Interface mutations in an antibody against a LysR-type helix-turn-helix protein

The surface that this antibody Fv covers on its target, a bacterial HTH LysR-type domain-containing protein, is formed by the N-terminal segment, the end of a central helix and the C-terminal helix. It mixes hydrophobic side chains with charged ones. All structures and binding effects described here are computed, and none is measured.

Target sequence: MDIPFTLRQIQYFQAAASAGSIAAAAKHMNITPTALALALDELEKQLGLTLILRRKGRGVVLTSDGQRILEKSEDLIGSS

Starting antibody: VH: EVQLQQSGAELVKPGASVKLSCTASGFTFTISNIHWVKQRPEQGLEWIGRISPSRGSTKYDPKFQGKATITADTSSNSAYLQLSSLTSEDTAVYYCSRRNYYDGEDYWGQGTLVTVSA VL: DIQMTQSPSSLSASLGGKVTITCKASQDVSIFLAWYQHKPGKGPRLLIHYVTRLAPGIPSRFSGSGSGRDYSFSISNLEPEDIATYYCLQSFDLNTFGGGTKLEIK

In silico complex, binder last:
């Protein structure tokens, strides 16, 4: 694989950012919340970035790097 | 297969404007970003900006705000770079490129020489 | 915006030798770092993307490494066709080329 992450991981990240929560994104993507959370952890590891912060009662909050990757994700998904 | 054909060389006077074209074939124009890059003699490469043809959205290096305008025409599979208020600093070769960030495929036009001379 | 400081600006080396070029970013650029070759009269050629990944058709004597703000590019077993100018490019936030390194082979 010539790239360090998968399109699926990017799609899960987009879903989490859009839905504002892991649980809602997982429901939309038809996977478990645990599976989605693990995919996001792997994406962050591959990028060496923290993209989201999770706080009790607040759902998903994007970091500044998270916002940058979200904006860049349009280019990444559109070229596949 | 993938081809980016750029318009021919331009000789223009200071203060004028010029519009360069980049016509794509061999890929789906609407799902790719088109970038423009400046290369002056004895200077390095400079990224000017890019356009997403499907959305019409653009991004520019701040250095080229007000100098460069990037547009696209999906019906002709073409992207354009307009340079305004030309000076001798705008004398350069201008490249368009199709960048695929996902698979590392990277295609460049042949370049267009713009010469600004009084 | 992100600035890329590339060094050296020029270097000279012998056939069969090895050279190393560095780029330092003004901030973390993650994996979004590429290396390009540019020869007079031709468009730039992608050599490496995502810091370490060879572009299609690029020989393994080209290599890249680094993370965060500090990146390196090396050419081993230098050949005459390697005479060119080399650039790093960050694409994490907009796009910024380094200042370039002119390589001469004696």
């Amino acid at each position: 694989m010539d790239i360090p992450f998968t399109l699926r991981q990017i799609q899960y990240f987009q879903a989490a950012a859009s839905a504002g929560s892991i649980a809602a994104a997982a429901k939309h993507m038809n996977i478990t919340p645990t599976a989605l959370a693990l995919a996001l952890d792997e994406l962050e590891k591959q990028l060496g970035l923290t993209l989201i912060l999770r706080r009790k009662g607040r759902g998903v909050v994007l970091t500044s790097d998270g916002q940058r990757i979200l904006e860049k994700s349009e280019d990444l998904i559109g070229s596949s | 297969e993938v081809q980016l054909q750029q318009s021919g060389a331009e000789l223009v006077k200071p203060g004028a404007s010029v519009k360069l074209s980049c016509t794509a074939s061999g890929f789906t124009f609407t799902i790719s970003n088109i970038h423009w890059v400046k290369q002056r003699p004895e200077q390095g490469l400079e990224w000017i900006g890019r356009i997403s043809p499907s959305r019409g959205s653009t991004k520019y290096d701040p250095k080229f705000q007000g100098k460069a305008t990037i547009t696209a025409d999906t019906s002709s599979n073409s992207a354009y770079l307009q340079l305004s208020s030309l000076t001798s600093e705008d004398t350069a070769v201008y490249y368009c490129s199709r960048r695929n960030y996902y698979d590392g495929e990277d295609y460049w036009g042949q370049g267009t020489l713009v010469t600004v001379s009084a | 915006d992100i600035q890329m400081t590339q060094s050296p600006s020029s270097l000279s080396a012998s056939l069969g030798g090895k050279v190393t070029i560095t780029c330092k970013a003004s901030q973390d650029v993650s994996i979004f770092l590429a290396w390009y070759q540019h020869k007079p009269g031709k468009g730039p050629r992608l050599l490496i993307h995502y810091v370490t990944r060879l572009a299609p058709g690029i020989p393994s004597r080209f290599s890249g490494s680094g993370s965060g703000r500090d990146y390196s590019f090396s050419i081993s077993n230098l050949e005459p066709e390697d005479i060119a100018t080399y650039y790093c490019l960050q694409s994490f936030d907009l796009n910024t080329f380094g200042g370039g390194t002119k390589l001469e082979i004696k």

Numbering is sequential along each chain. Antibody residues are labelled heavy or light, and all others belong to the target. At the start, light Ile31 and Tyr50 lie against the target's Pro4 and Phe5, light Phe32 meets its Leu47, Ile69 and Lys72, and the heavy CDR-H3 loop reaches both ends of the target chain. Each step mutates the running best, which is initially this design.

The first step, heavy Asn100Asp/light Tyr50Asp, gives an estimated affinity far below that of the starting design. Heavy Asn100 has no steady contact, whereas light Tyr50 rests on the target's Ile3, Pro4 and Phe5. A carboxylate plausibly suits that nonpolar patch poorly, but the variant cannot be placed reliably, and this step does not separate the mutations. The pair is discarded.

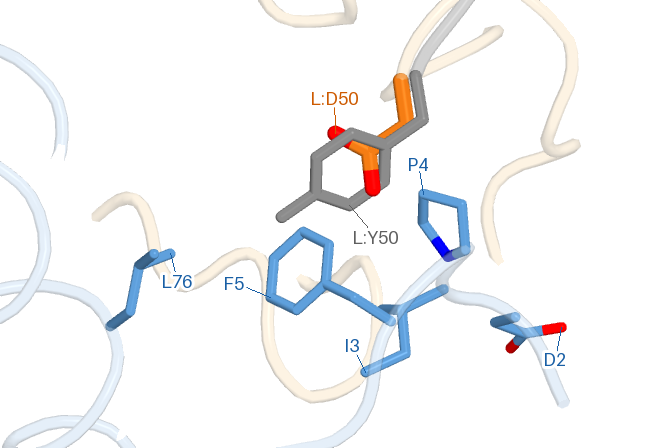
Light Tyr50Asp laid onto the earlier pose, with the old side chain gray, the new one orange and target residues including Ile3, Pro4 and Phe5 blue. The close-ups each come from a single predicted structure, whose polar contacts are dashed; the text goes by what most predictions agree on, which may be fewer bonds.

When light Phe32Leu/Asp93Phe is modelled, the complex is greatly destabilized, so the starting design stands. The mutations remove the ring lying against the target's Leu47, Ile69 and Lys72, along with the carboxylate paired with its Arg68. Either loss could matter, and no dependable pose shows what the replacements do.

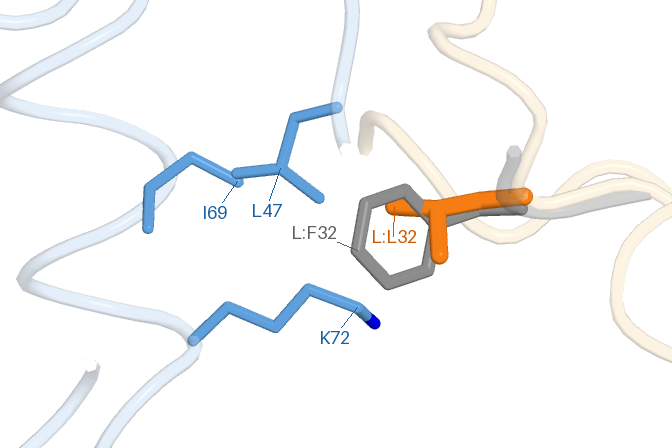
Light Phe32Leu overlaid on the earlier pose, beside target Leu47, Ile69 and Lys72.

For heavy Ile31Asn/light Arg53Ser, the predicted consequence is a gain in binding, and this variant becomes the running best. Heavy Asn31 in CDR-H1 grazes the target's Ser79, where isoleucine has no lasting contact. In CDR-L2, light Ser53 replaces the arginine's packing against target Asp2 with a hydrogen bond to that residue's backbone. Either small polar side chain may be responsible.

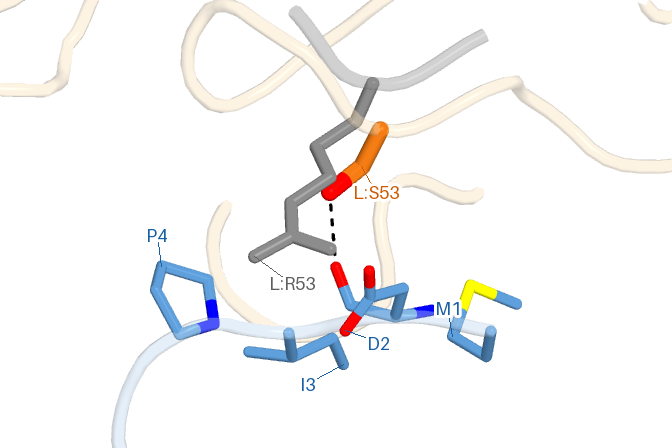
Light Arg53Ser with target Met1, Asp2, Ile3 and Pro4.

Against the running best, heavy Asn100Asp alone is predicted to make a better binder, and it is carried forward. This CDR-H3 position goes from no steady contact to a marginal one with target Ser79, too little to explain the gain. The result does suggest that light Tyr50Asp causes the loss in the first step.

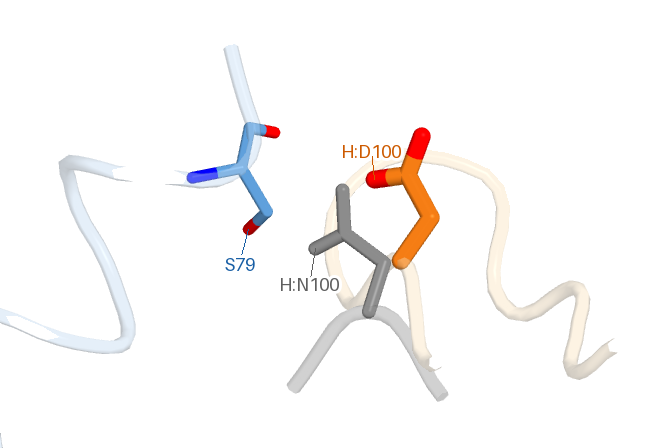
Heavy Asn100Asp near target Ser79.

If heavy Tyr102Val is introduced, binding is expected to suffer, and tyrosine stays. Its ring presses against the target's Leu7, while valine only brushes Met1, Ile3, Leu7 and Leu76. Although hydrophobic, valine is probably too short to fill this space from CDR-H3.

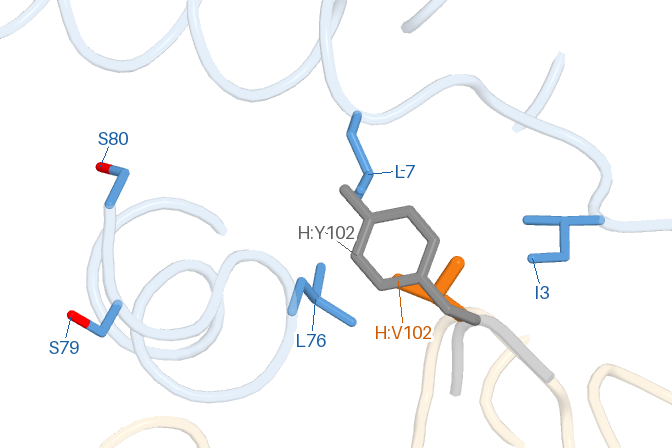
Heavy Tyr102Val among target Ile3, Leu7 and Leu76.

The light Tyr50Trp variant is computed to be a far weaker binder than the running best and is set aside. Of the tyrosine's target partners, Ile3, Pro4 and Phe5, tryptophan retains only Pro4, and the salt bridge from heavy Arg55 to target Asp75 disappears. The larger ring apparently cannot lie along the N-terminal segment in the same way.

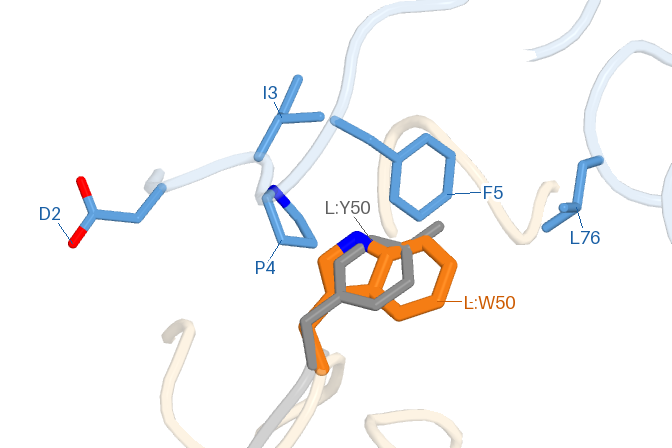
Light Tyr50Trp beside target Ile3, Pro4 and Phe5.

With light Ser53Gly, affinity is estimated to be close to that of the running best, which keeps its serine. Glycine gives up the hydrogen bond to the backbone of target Asp2 and remains only just in contact. That bond therefore seems to contribute little, perhaps because water can take its place.

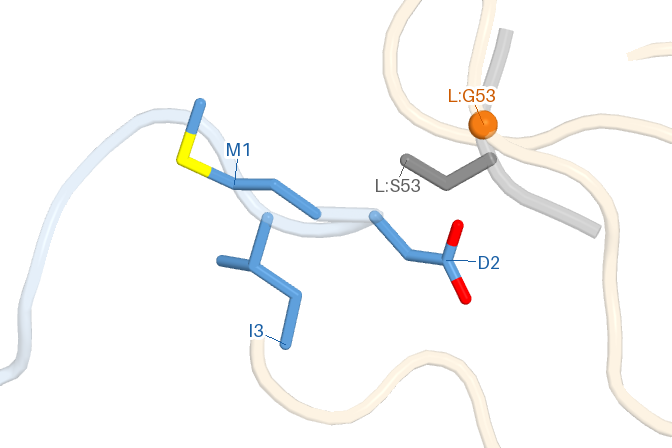
Light Ser53Gly with target Met1, Asp2 and Ile3.

Modelling light Leu54Arg/Phe92Tyr leaves the stability of the complex about the same, and neither mutation is adopted. Light Arg54 just reaches target Met1, whereas the leucine has no steady partner. In CDR-L3, light Tyr92 keeps the phenylalanine's contact with target Arg68 but trades packing against Leu49 and Ile69 for a hydrogen bond to Asp65, and these changes may offset each other. The bridge from heavy Arg55 to target Asp75 is lost here too, so its loss need not imply a large penalty.

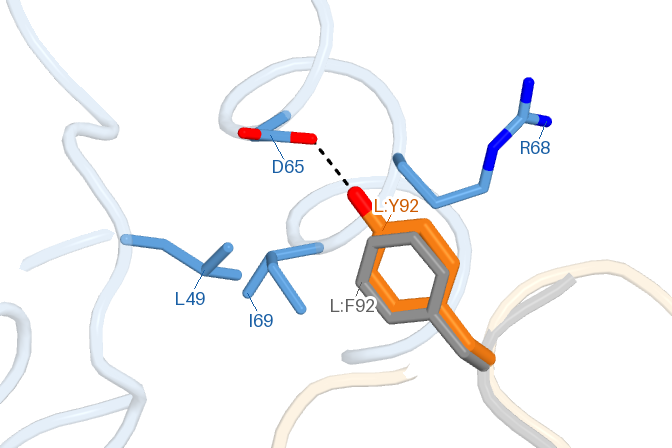
Light Phe92Tyr among target Leu49, Asp65, Arg68 and Ile69.

Light Ser30Leu brings a large predicted loss in binding and is not retained. This CDR-L1 serine hydrogen-bonds to the backbone of target Leu47 and lies against Leu49. Leucine preserves only the latter contact, while light Phe32 loses target Leu47 and light Phe92 loses target Leu49. New polar links, from heavy Arg50 to target Glu74 and from light Ser91 to target Lys72, do not compensate. Replacing a hydroxyl with a bulky group probably displaces the neighbouring packing.

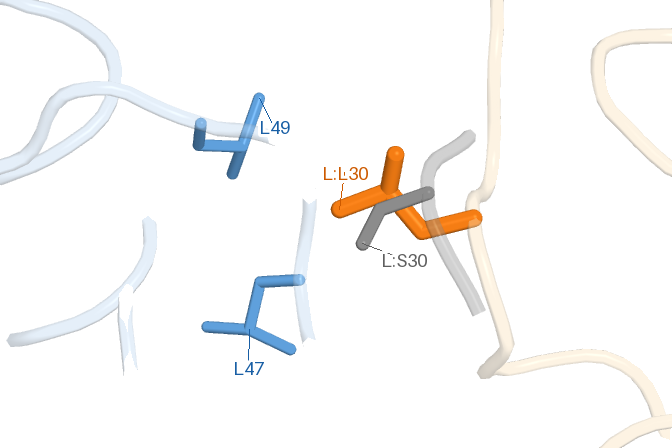
Light Ser30Leu next to target Leu47 and Leu49.

The reversion heavy Asn31Ile is predicted to leave a poorer binder than the running best, so asparagine remains. Both side chains merely skim the target's Gly78 and Ser79, and the contacts do not explain the difference. The step does isolate a benefit of asparagine in this background, possibly because a polar residue suits the rim of the interface.

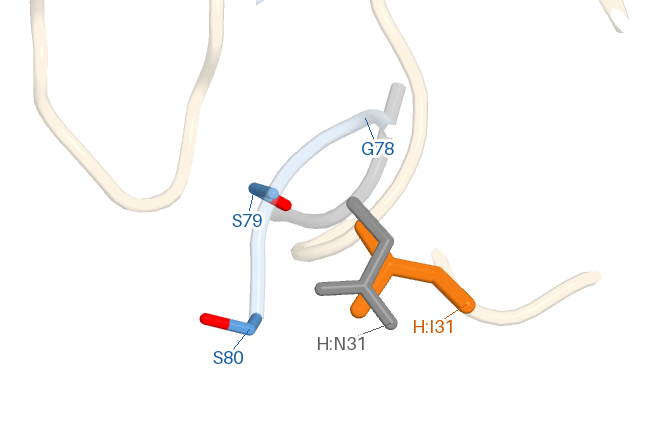
Heavy Asn31Ile near target Gly78, Ser79 and Ser80.

If light Tyr50His is introduced, the computed result is severe impairment, and the running best is unchanged. Histidine holds no steady contact in place of the tyrosine's packing along target Ile3, Pro4 and Phe5. The salt bridges from light Asp93 to target Arg68 and from heavy Arg55 to target Asp75 vanish, while heavy Arg50 and Ser57 engage target Glu74 and light Gln27 bonds to target Arg68. Such scattered changes suggest that the antibody shifts when a smaller, more polar ring fails to anchor it.

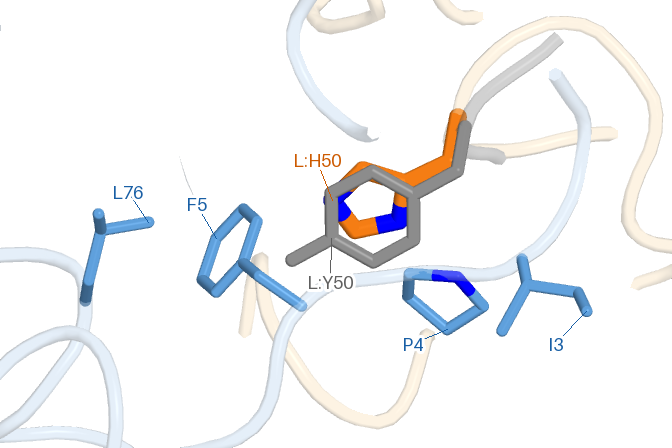
Light Tyr50His with target Ile3, Pro4, Phe5 and Leu76.

The heavy Arg50Ile variant is predicted to bind far more weakly than the running best and is dropped. This CDR-H2 arginine forms a salt bridge with target Asp75, which isoleucine scarcely reaches. The likely cost is an acidic group left in the interface without one of its countercharges.

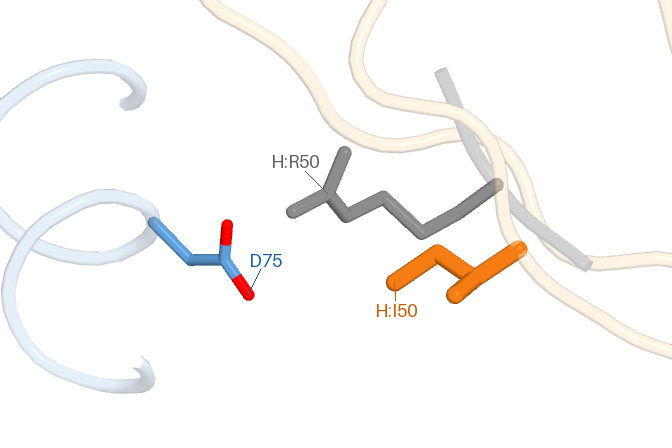
Heavy Arg50Ile opposite target Asp75.

The estimated affinity of heavy Tyr102Glu/light Pro56Ala is lower than that of the running best, so neither is kept. Packing of heavy Tyr102 against target Leu7 gives way to faint contact with Ile3 and Leu7, and light Ala56 only brushes the target Met1 on which proline rests. Heavy Arg55 again loses its bridge to target Asp75. Both mutations reduce nonpolar contact, and their shares of the loss cannot be separated.

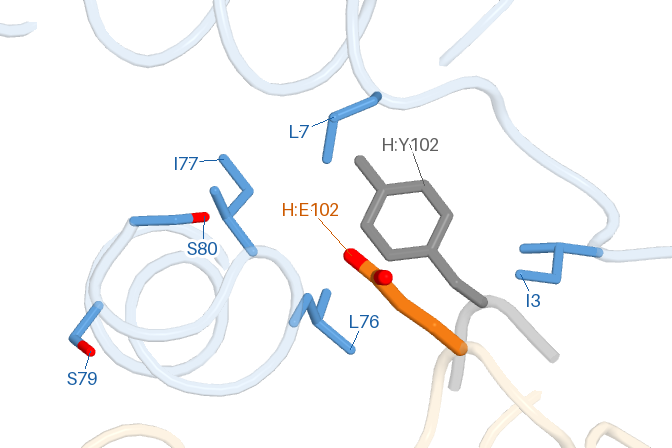
Heavy Tyr102Glu among target Ile3, Leu7 and Leu76.

When light Phe32Tyr is modelled, the complex is strongly destabilized, and phenylalanine is retained. The original ring sits against the target's Leu47, Ile69 and Lys72, where an added hydroxyl may lack room or a hydrogen-bonding partner. This reading is tentative because the variant has no reliable pose.

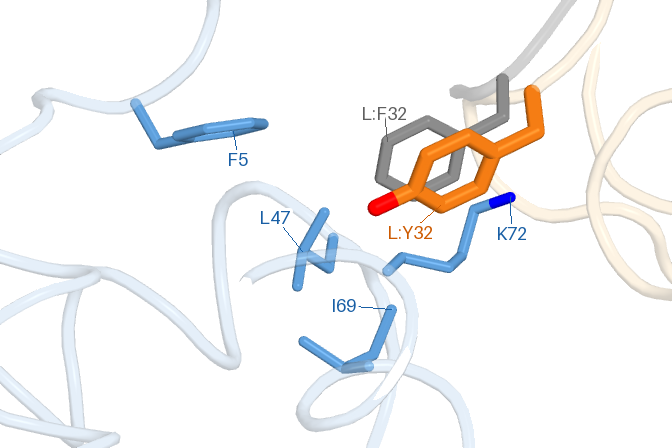
Light Phe32Tyr superimposed on the earlier pose, with target Phe5, Leu47, Ile69 and Lys72.

For heavy Tyr101Gln, the computed effect on complex formation is a gain, making it the new running best. In the preceding design, tyrosine makes only glancing contact with target Leu76 and Ser79. Glutamine settles against the target's Asp75 and Leu76 and hydrogen-bonds to its Lys72. A slender, flexible amide appears to fit this partly charged helix face better than a rigid ring.

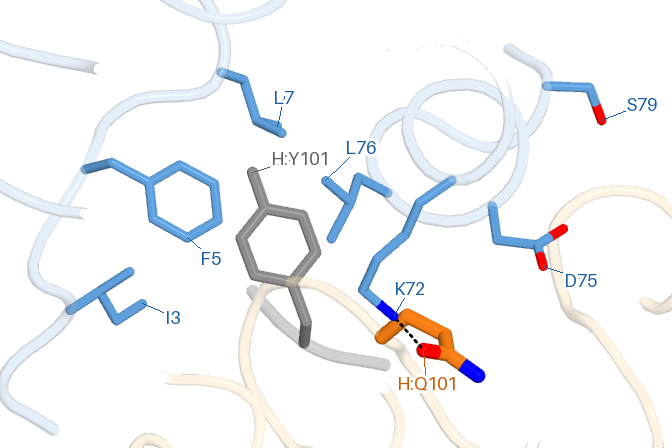
Heavy Tyr101Gln beside target Lys72, Asp75, Leu76 and Ser79.

The best design overall carries heavy Ile31Asn/Asn100Asp/Tyr101Gln and light Arg53Ser. It is predicted to bind far better than the start, with a confidently modelled interface.

Final antibody: VH: EVQLQQSGAELVKPGASVKLSCTASGFTFTNSNIHWVKQRPEQGLEWIGRISPSRGSTKYDPKFQGKATITADTSSNSAYLQLSSLTSEDTAVYYCSRRDQYDGEDYWGQGTLVTVSA VL: DIQMTQSPSSLSASLGGKVTITCKASQDVSIFLAWYQHKPGKGPRLLIHYVTSLAPGIPSRFSGSGSGRDYSFSISNLEPEDIATYYCLQSFDLNTFGGGTKLEIK

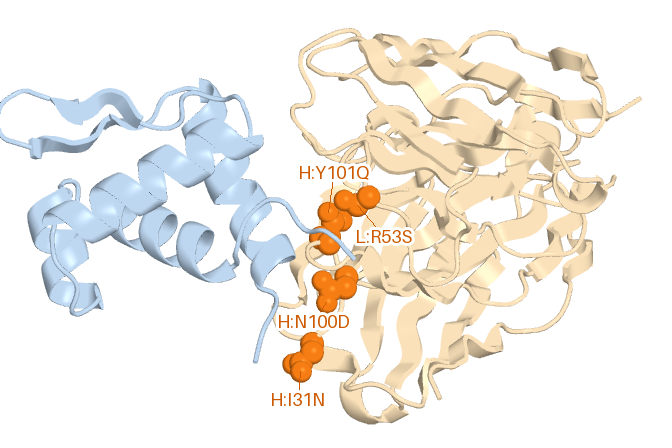
The whole final complex, with the target pale blue, the antibody pale orange and the side chains that differ from the start as orange spheres.

On the target's nonpolar surface, the predictions favor closely fitted aromatic residues: light Tyr50 along Ile3, Pro4 and Phe5, light Phe32 against Phe5, Leu47, Ile69 and Lys72, and heavy Tyr102 near Leu7. Even related rings are strongly disfavored at the two light positions, and valine is a poorer choice at the heavy one. Light position 30 is better served by a small serine that bonds to the target backbone than by leucine. Light position 53 accepts serine or glycine, and light position 92 appears to tolerate tyrosine, although this is seen only in a pair.

Along the target's C-terminal helix, the predictions favor complementary polar groups: heavy Arg50 opposite Asp75 and heavy Gln101 reaching Lys72. Light Asp93 pairs with target Arg68, though its contribution is never isolated. At the rim, heavy Asn31 and Asp100 are preferred for reasons the contacts leave open. The changes to avoid, on these predictions, are those that reshape the anchoring rings or put aliphatic side chains in place of the polar ones at light position 30 and heavy positions 31 and 50.